# Nanobody mutations at the UvrC GIY-YIG interface

The target was the GIY-YIG domain of UvrABC system protein C from Synechococcus sp.

Target sequence: AEPGCYLMRDGDDRILYVGKSKTLRSRVRSYFRSRHDLSPRIRLMTRQVCEIEFIVTDSEAEALALESNLIKNHQPHFNV

Starting nanobody, numbered sequentially along the chain: DVQLVESGGGLVQAGGSLRLSCAASGFTVSNYYMYWGRQAPGKGREWVSGISEVLDFIAYASSVKGRFTISRDNAKNTLYLQMNNLKPEDTALYYCARRKEPGGSSRGNLYWGQGTQVTVSS

Backbone model:
Amino acid sequence: AEPGCYLMRDGDDRILYVGKSKTLRSRVRSYFRSRHDLSPRIRLMTRQVCEIEFIVTDSEAEALALESNLIKNHQPHFNV
Amino acid sequence: DVQLVESGGGLVQAGGSLRLSCAASGFTVSNYYMYWGRQAPGKGREWVSGISEVLDFIAYASSVKGRFTISRDNAKNTLYLQMNNLKPEDTALYYCARRKEPGGSSRGNLYWGQGTQVTVSS
Repeated sequence: AEPGCYLMRDGDDRILYVGKSKTLRSRVRSYFRSRHDLSPRIRLMTRQVCEIEFIVTDSEAEALALESNLIKNHQPHFNV
Repeated sequence: DVQLVESGGGLVQAGGSLRLSCAASGFTVSNYYMYWGRQAPGKGREWVSGISEVLDFIAYASSVKGRFTISRDNAKNTLYLQMNNLKPEDTALYYCARRKEPGGSSRGNLYWGQGTQVTVSS
């Protein structure tokens, strides 16, 4: 298990989306499996993704705090 | 110290091929997002292709997809760009780059090399 945050960026170094997960690899793979029905908004996002980054944390609590800070600081277009 | 040294550029006729290399030192390329960018005279930098350490995720700019292939050789700590079916509009200074810090802003700072010139004649 790898608790932490993942960041998705486009080719212009803009952060498109920030998420957290207990299992970073598995969570990120799910965005790119053809089997899942992705909403039009998520499909628009995934077409733009050029870089994926993990930031591993020591705990789920740290991952939650980090996610909140990254969303606040960067205002990613695809986060609500 | 982080250093990136590009090579393999040159003059080539349209339709030709070149393979660019980016030799890295001071860090392990497989631990970082690495990408190729290019800059034509009088234009800004354009992202061309990147390879993420995460899941070995690879992406290409639409203008080069199907013609260019990014790869890396972890034993040689080197990033490559195989460029096929070159067109005059591919003429540019090509450089490899790495992000300086994780989780940075959308305008994050980069380590980048001096670049290698690719010139495609008709």

All structures and binding effects here were predicted by a model, so experiments might show something different.

## CDR2 and the target's helical surface

Let's talk about L55K/S106K. It was predicted to hurt binding severely. In the parent, here the starting nanobody, L55 of CDR2 lay against the target's helical residues R25, V28 and R29, while S106 of CDR3 only grazed target D12 and D13. The mutant could not be placed reliably on the target. A lysine between arginines would plausibly be repelled, although the two mutations were not tested separately.

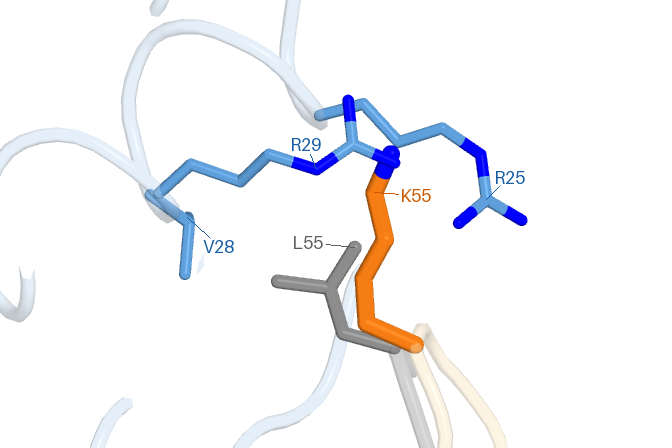
L55K overlaid on the parent's pose near target R25, V28 and R29, with the old side chain gray, the new one orange and target residues blue. Only one of the repeated predictions is pictured each time, with dashes for its possible hydrogen bonds; the text follows the consensus of the predictions, so the two can differ.

Probably, Y33I/F57Y left the binder holding the target far less tightly, as the model found no convincing complex. The parent's Y33, in CDR1, rested on target E51, and its F57, in CDR2, nestled among target F32, V49, C50 and I52. Isoleucine branches close to the backbone, and tyrosine brings a hydroxyl that needs a partner. This mutant alone could not show which change mattered.

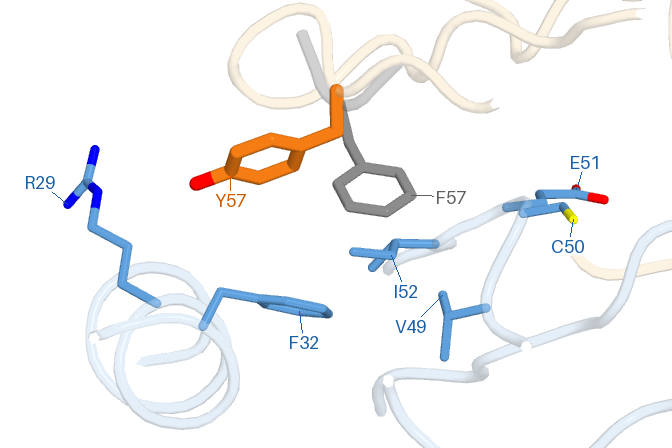
F57Y overlaid on the parent's pose, with target F32, V49, C50 and I52.

## The charged patch and the strand beside it

Variant R99S/G103L gave a large loss in predicted affinity. In the parent's CDR3, R99 formed salt bridges with target D13 and E51, despite lying against the like-charged target R9. The backbone of binder G103 hydrogen-bonded to target E53 and H74. Serine could not replace those salt bridges, and leucine may have restricted the loop. Either could explain why no dependable binding mode emerged.

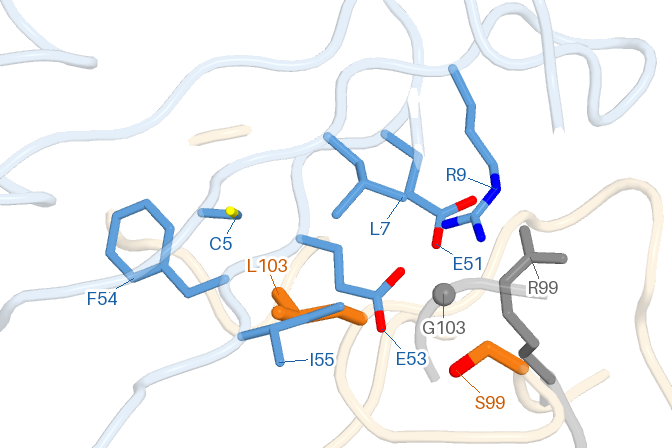
R99S/G103L overlaid on the parent's pose, with target L7, R9, E51 and E53.

Looking at S52Y/R99H, the computed binding verdict was strongly unfavorable, with no trustworthy complex. The parent's small S52, in CDR2, hydrogen-bonded to the backbone of target I52, a close approach that probably left little room for a tyrosine ring. Histidine at binder position 99, shorter than arginine and mostly uncharged, was also a poor substitute beside the target's acids.

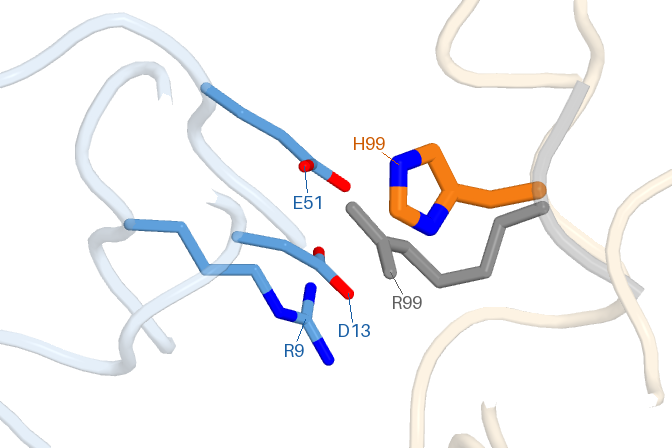
R99H overlaid on the parent's pose, with target R9, D13 and E51.

For this binder, Y33N/R99K helped predicted binding, and the mutant became the parent. Where tyrosine had simply leaned on target E51, N33 also hydrogen-bonded to it and to the backbone of target I52. K99 kept the salt bridges to target D13 and E51 and added target E53, though it remained near target R9. Binder Y35 gained packing and a hydrogen bond with target E51, while binder G103 lost its bond to target H74. The richer polar network probably explained the gain, with credit belonging to the pair.

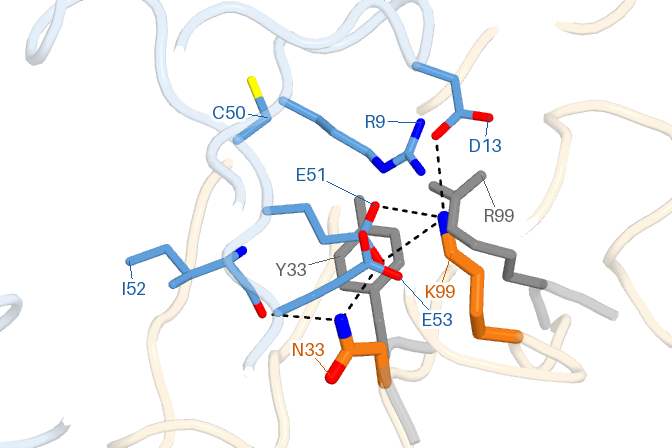
Y33N/R99K with target R9, D13, E51, I52 and E53.

Let's talk about K99R/G103V. It left predicted binding about the same, so the parent was retained. V103 traded glycine's backbone hydrogen bond for packing against target L7, E53 and I55, while R99 lacked lysine's salt bridge to target E53. Binder Y35 also let go of target E51, and binder G104 lost its backbone bond to target R9. New nonpolar contact may have roughly offset these polar losses.

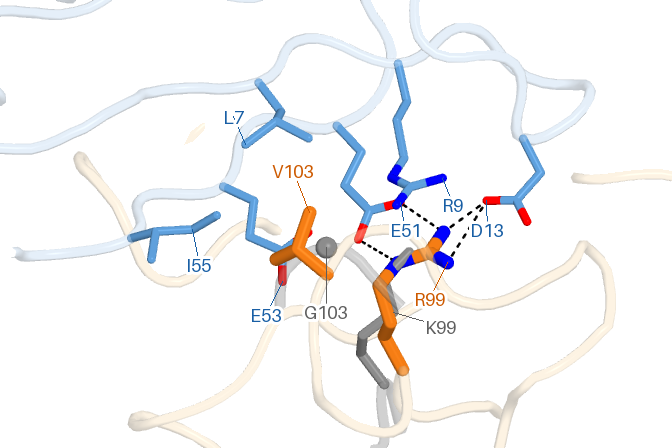
K99R/G103V with target L7, R9, D13, E51, E53 and I55.

Probably, Y35K/S52H left the binder attached far less tightly, according to the model. The mutations replaced Y35 and S52, which had hydrogen-bonded to target E51 and the target I52 backbone, respectively, and the resulting arrangement was uncertain. Lysine might seem a natural partner for glutamate, but any attraction was evidently insufficient. As with tyrosine earlier, a ring at binder position 52 may have crowded the strand.

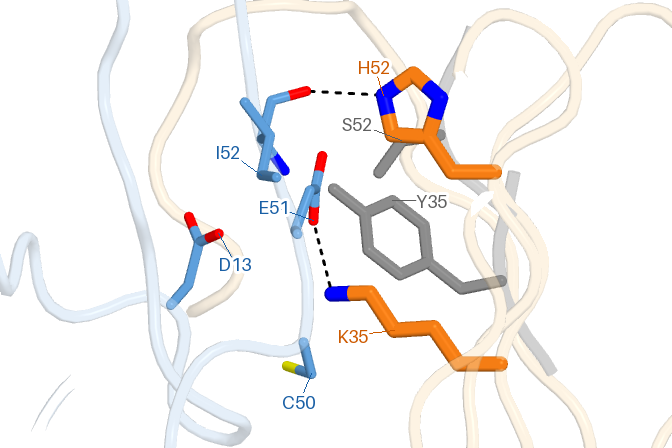
Y35K/S52H with target D13, C50, E51 and I52.

Variant N33Y/S106R showed a steep drop in predicted affinity and had no reliable docking geometry. Restoring tyrosine removed the amide that bonded to target E51 and I52. Binder S106 had been resting against target D13, where arginine may have been too bulky despite its complementary charge. Because the starting nanobody had docked with Y33, that residue alone seemed an incomplete explanation.

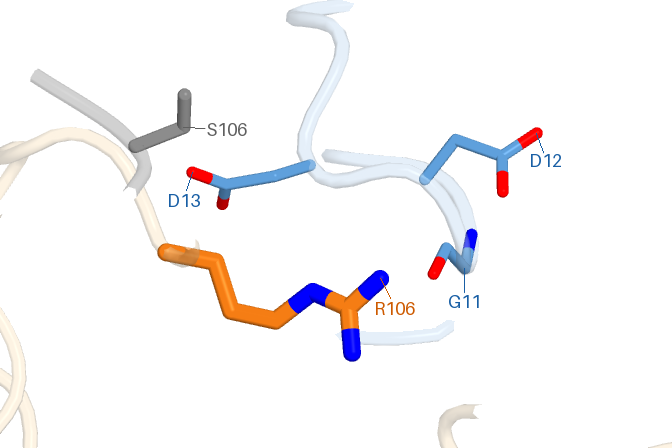
S106R overlaid on the parent's pose, with target G11, D12 and D13.

## The hydrophobic contacts of CDR2

Looking at L55R/E101Y, the predicted verdict on binding was very unfavorable. The parent's L55 touched target V28 and R29, whereas its E101 only brushed target E53. The mutant gave no credible complex to inspect. Still, the result echoed the earlier lysine mutant, suggesting that positive charge at binder position 55 suited this arginine-bearing helix poorly.

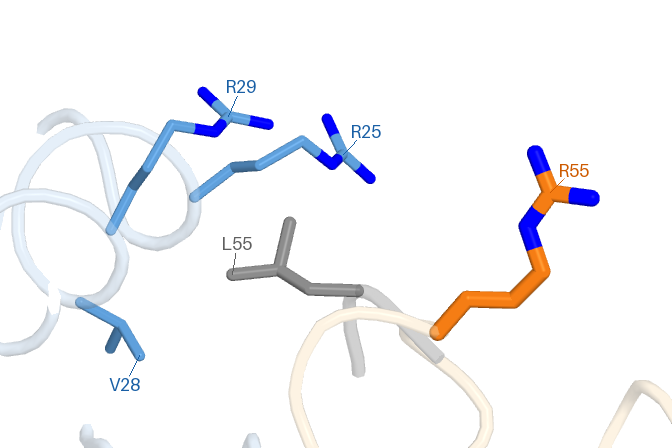
L55R overlaid on the parent's pose, with target R25, V28 and R29.

For this binder, L55I/F57Y improved modelled binding, and both mutations were carried forward. I55 preserved the contact with target V28 and R29. Y57 kept the ring's place among target F32, V49, C50 and I52 and added a hydrogen bond to the V49 backbone. Nearby, binder S52 settled against target I52, and binder V54 against target V28.

These conservative changes appeared to refine an existing fit. They also made Y33I the likelier culprit in Y33I/F57Y, although that mutant had a different parent.

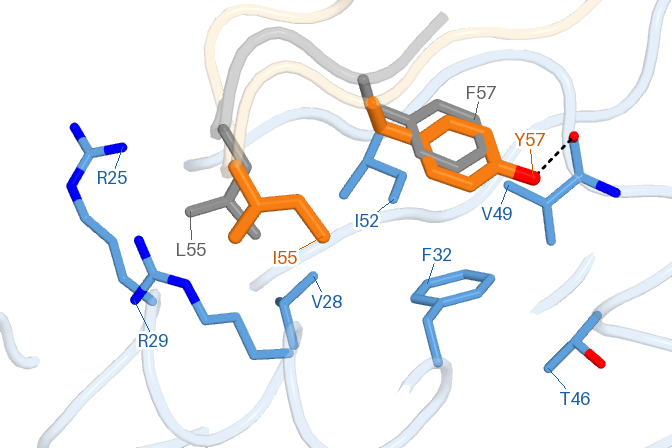
L55I/F57Y with target V28, R29, F32, V49 and I52.

## CDR1 and CDR2 along the strand and helix

Let's talk about S52R/P102M. It sharply weakened predicted binding, leaving no well-defined complex. Binder S52 had both packed and hydrogen-bonded at target I52, while binder P102 merely skimmed target E53, F54 and I55. Tyrosine, histidine and arginine at position 52 had now all accompanied large losses. That pattern suggested a size limit, though here removing proline could also have loosened CDR3.

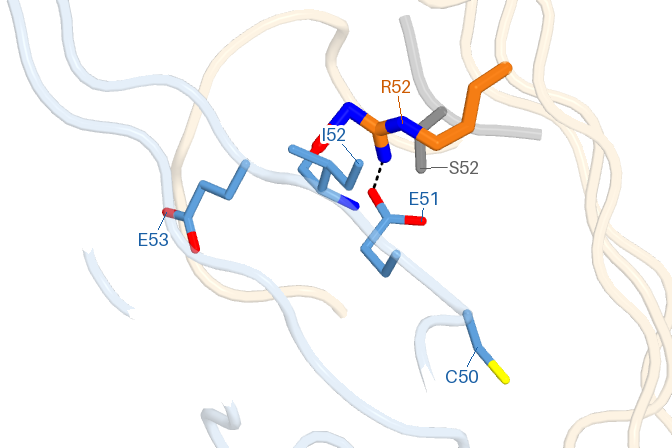
S52R with target C50, E51, I52 and E53.

Probably, N33F/E53G left the nanobody a much weaker binder, with no dependable placement in the prediction. Phenylalanine could not reproduce the hydrogen bonds from N33 to target E51 and I52. Meanwhile, replacing the binder's own E53 with glycine removed a salt bridge to target R25 and may have made CDR2 more flexible. These costs could not be separated.

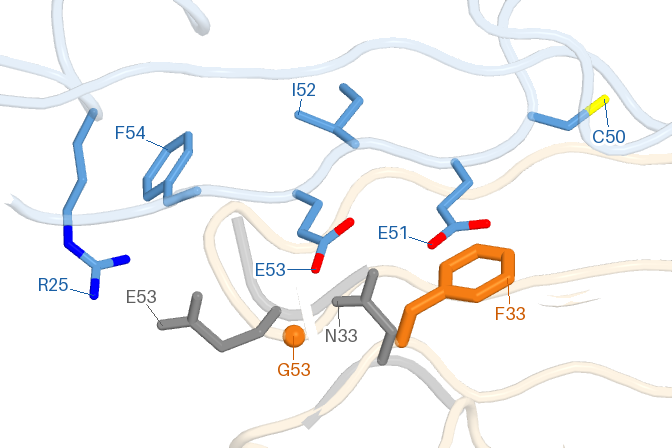
Binder N33F/E53G with target R25, E51, I52 and F54.

Variant I55E/Y57L brought a large predicted affinity loss, and its position on the target was unresolved. Glutamate might have complemented the helix's arginines, but it replaced a nonpolar side chain that lay against target V28 and R29. Leucine at binder position 57 remained hydrophobic, yet offered neither the broad ring nor the hydroxyl that bonded to target V49. Lost packing was a plausible cause.

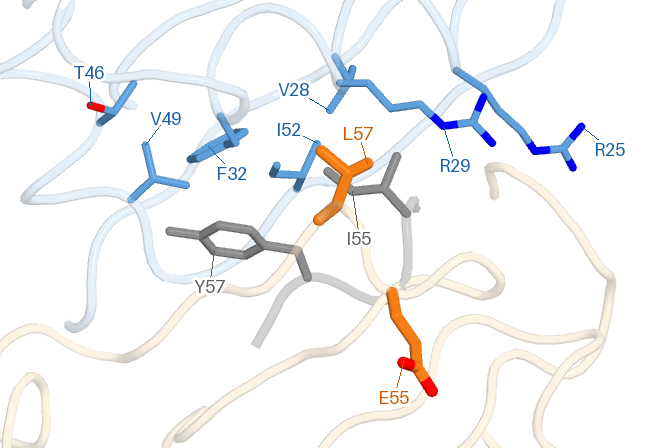
I55E/Y57L with target R25, V28, R29, F32, V49 and I52.

Looking at N33Y/G104S, the modelled binding verdict was unfavorable. S104 preserved the backbone hydrogen bond to target R9, but Y33 only rested on target E51, without asparagine's hydrogen bonds. Binder Y35 also lost its hold on target E51, and binder E53 its salt bridge to target R25. The contacts therefore pointed toward position 33, though they did not rule out an effect of G104S.

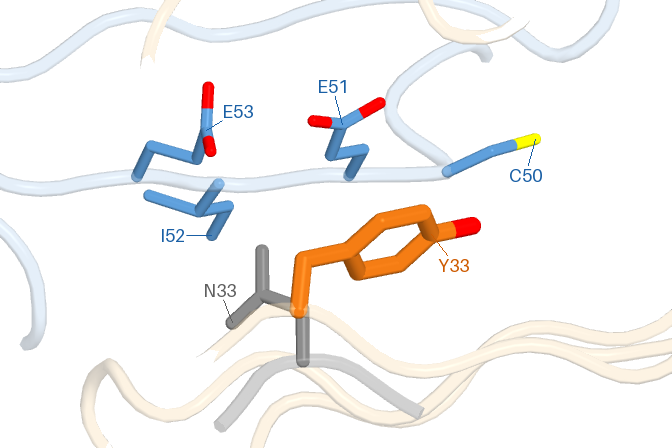
N33Y with target C50, E51, I52 and E53.

For this binder, N33V/Y57N greatly hindered predicted binding, and no convincing complex remained. Valine put a nonpolar group where N33 had hydrogen-bonded to the target strand. Asparagine put a small polar group where Y57 had covered target F32, V49, C50 and I52. Each site thus seemed to receive chemistry better suited to the other.

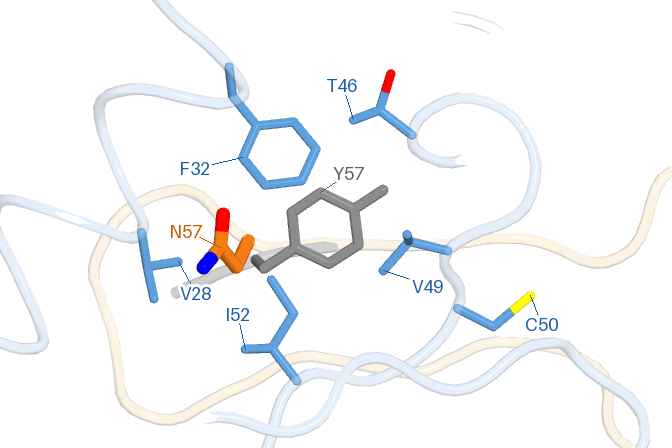
Y57N overlaid on the parent's pose, with target F32, V49, C50 and I52.

Let's talk about E53W/V54Q. It was predicted to help binding, and both mutations were kept. Binder W53 gave up the salt bridge to target R25 and found no lasting contact. Binder Q54 still touched target F54, but lacked valine's contacts with target V28 and I52. Binder K99 gained packing against target E51, while binder Y35 disengaged from that residue and binder S105 lost a hydrogen bond to target D13. The contacts did not explain this improvement.

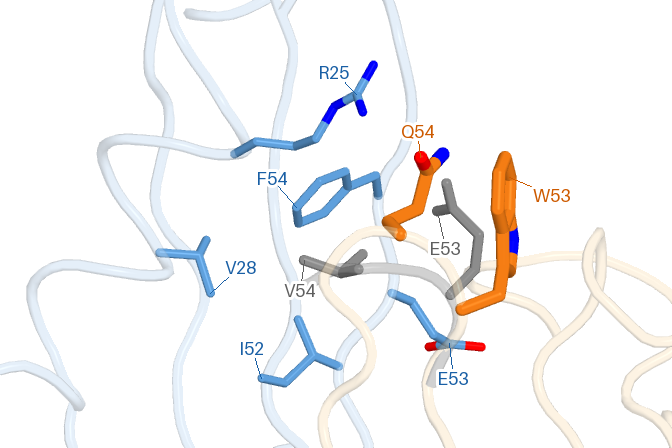
Binder E53W/V54Q with target R25, V28, I52 and F54.

## The whole interface

The best design carried Y33N/E53W/V54Q/L55I/F57Y/R99K. Its interface was modelled with confidence, and its predicted binding was far better than that of the starting nanobody.

Final sequence: DVQLVESGGGLVQAGGSLRLSCAASGFTVSNYNMYWGRQAPGKGREWVSGISWQIDYIAYASSVKGRFTISRDNAKNTLYLQMNNLKPEDTALYYCARKKEPGGSSRGNLYWGQGTQVTVSS

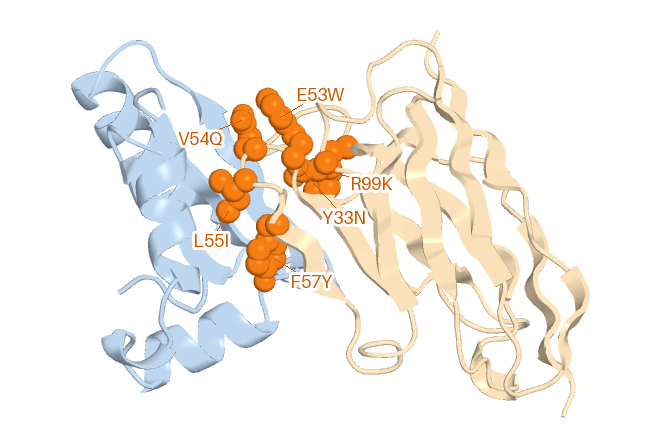
The final complex, with the target pale blue, the binder pale orange and side chains that differ from the start as orange spheres.

Along the target strand at E51 and I52, the predictions favored compact hydrogen-bonding side chains: asparagine at binder position 33 and serine at 52. Beside them, they favored a positive charge at binder position 99, where lysine reached target D13, E51 and E53. Binder G103 and G104 supplied backbone hydrogen bonds, though docking survived some substitutions there.

For the more hydrophobic surface, the predictions favored an aromatic ring at binder position 57, with tyrosine also bonding to the target V49 backbone, and an aliphatic residue such as isoleucine at 55. Binder W47 and A59 lay against target C50 but were never varied, and binder W53 and Q54 were favored together for unclear reasons.

The predictions argued against bulk at binder position 52, charge of either sign at 55, loss of the ring at 57, hydrophobic replacements for N33 and loss of the positive charge at 99. Because every mutant carried two mutations, each of these preferences remained an inference.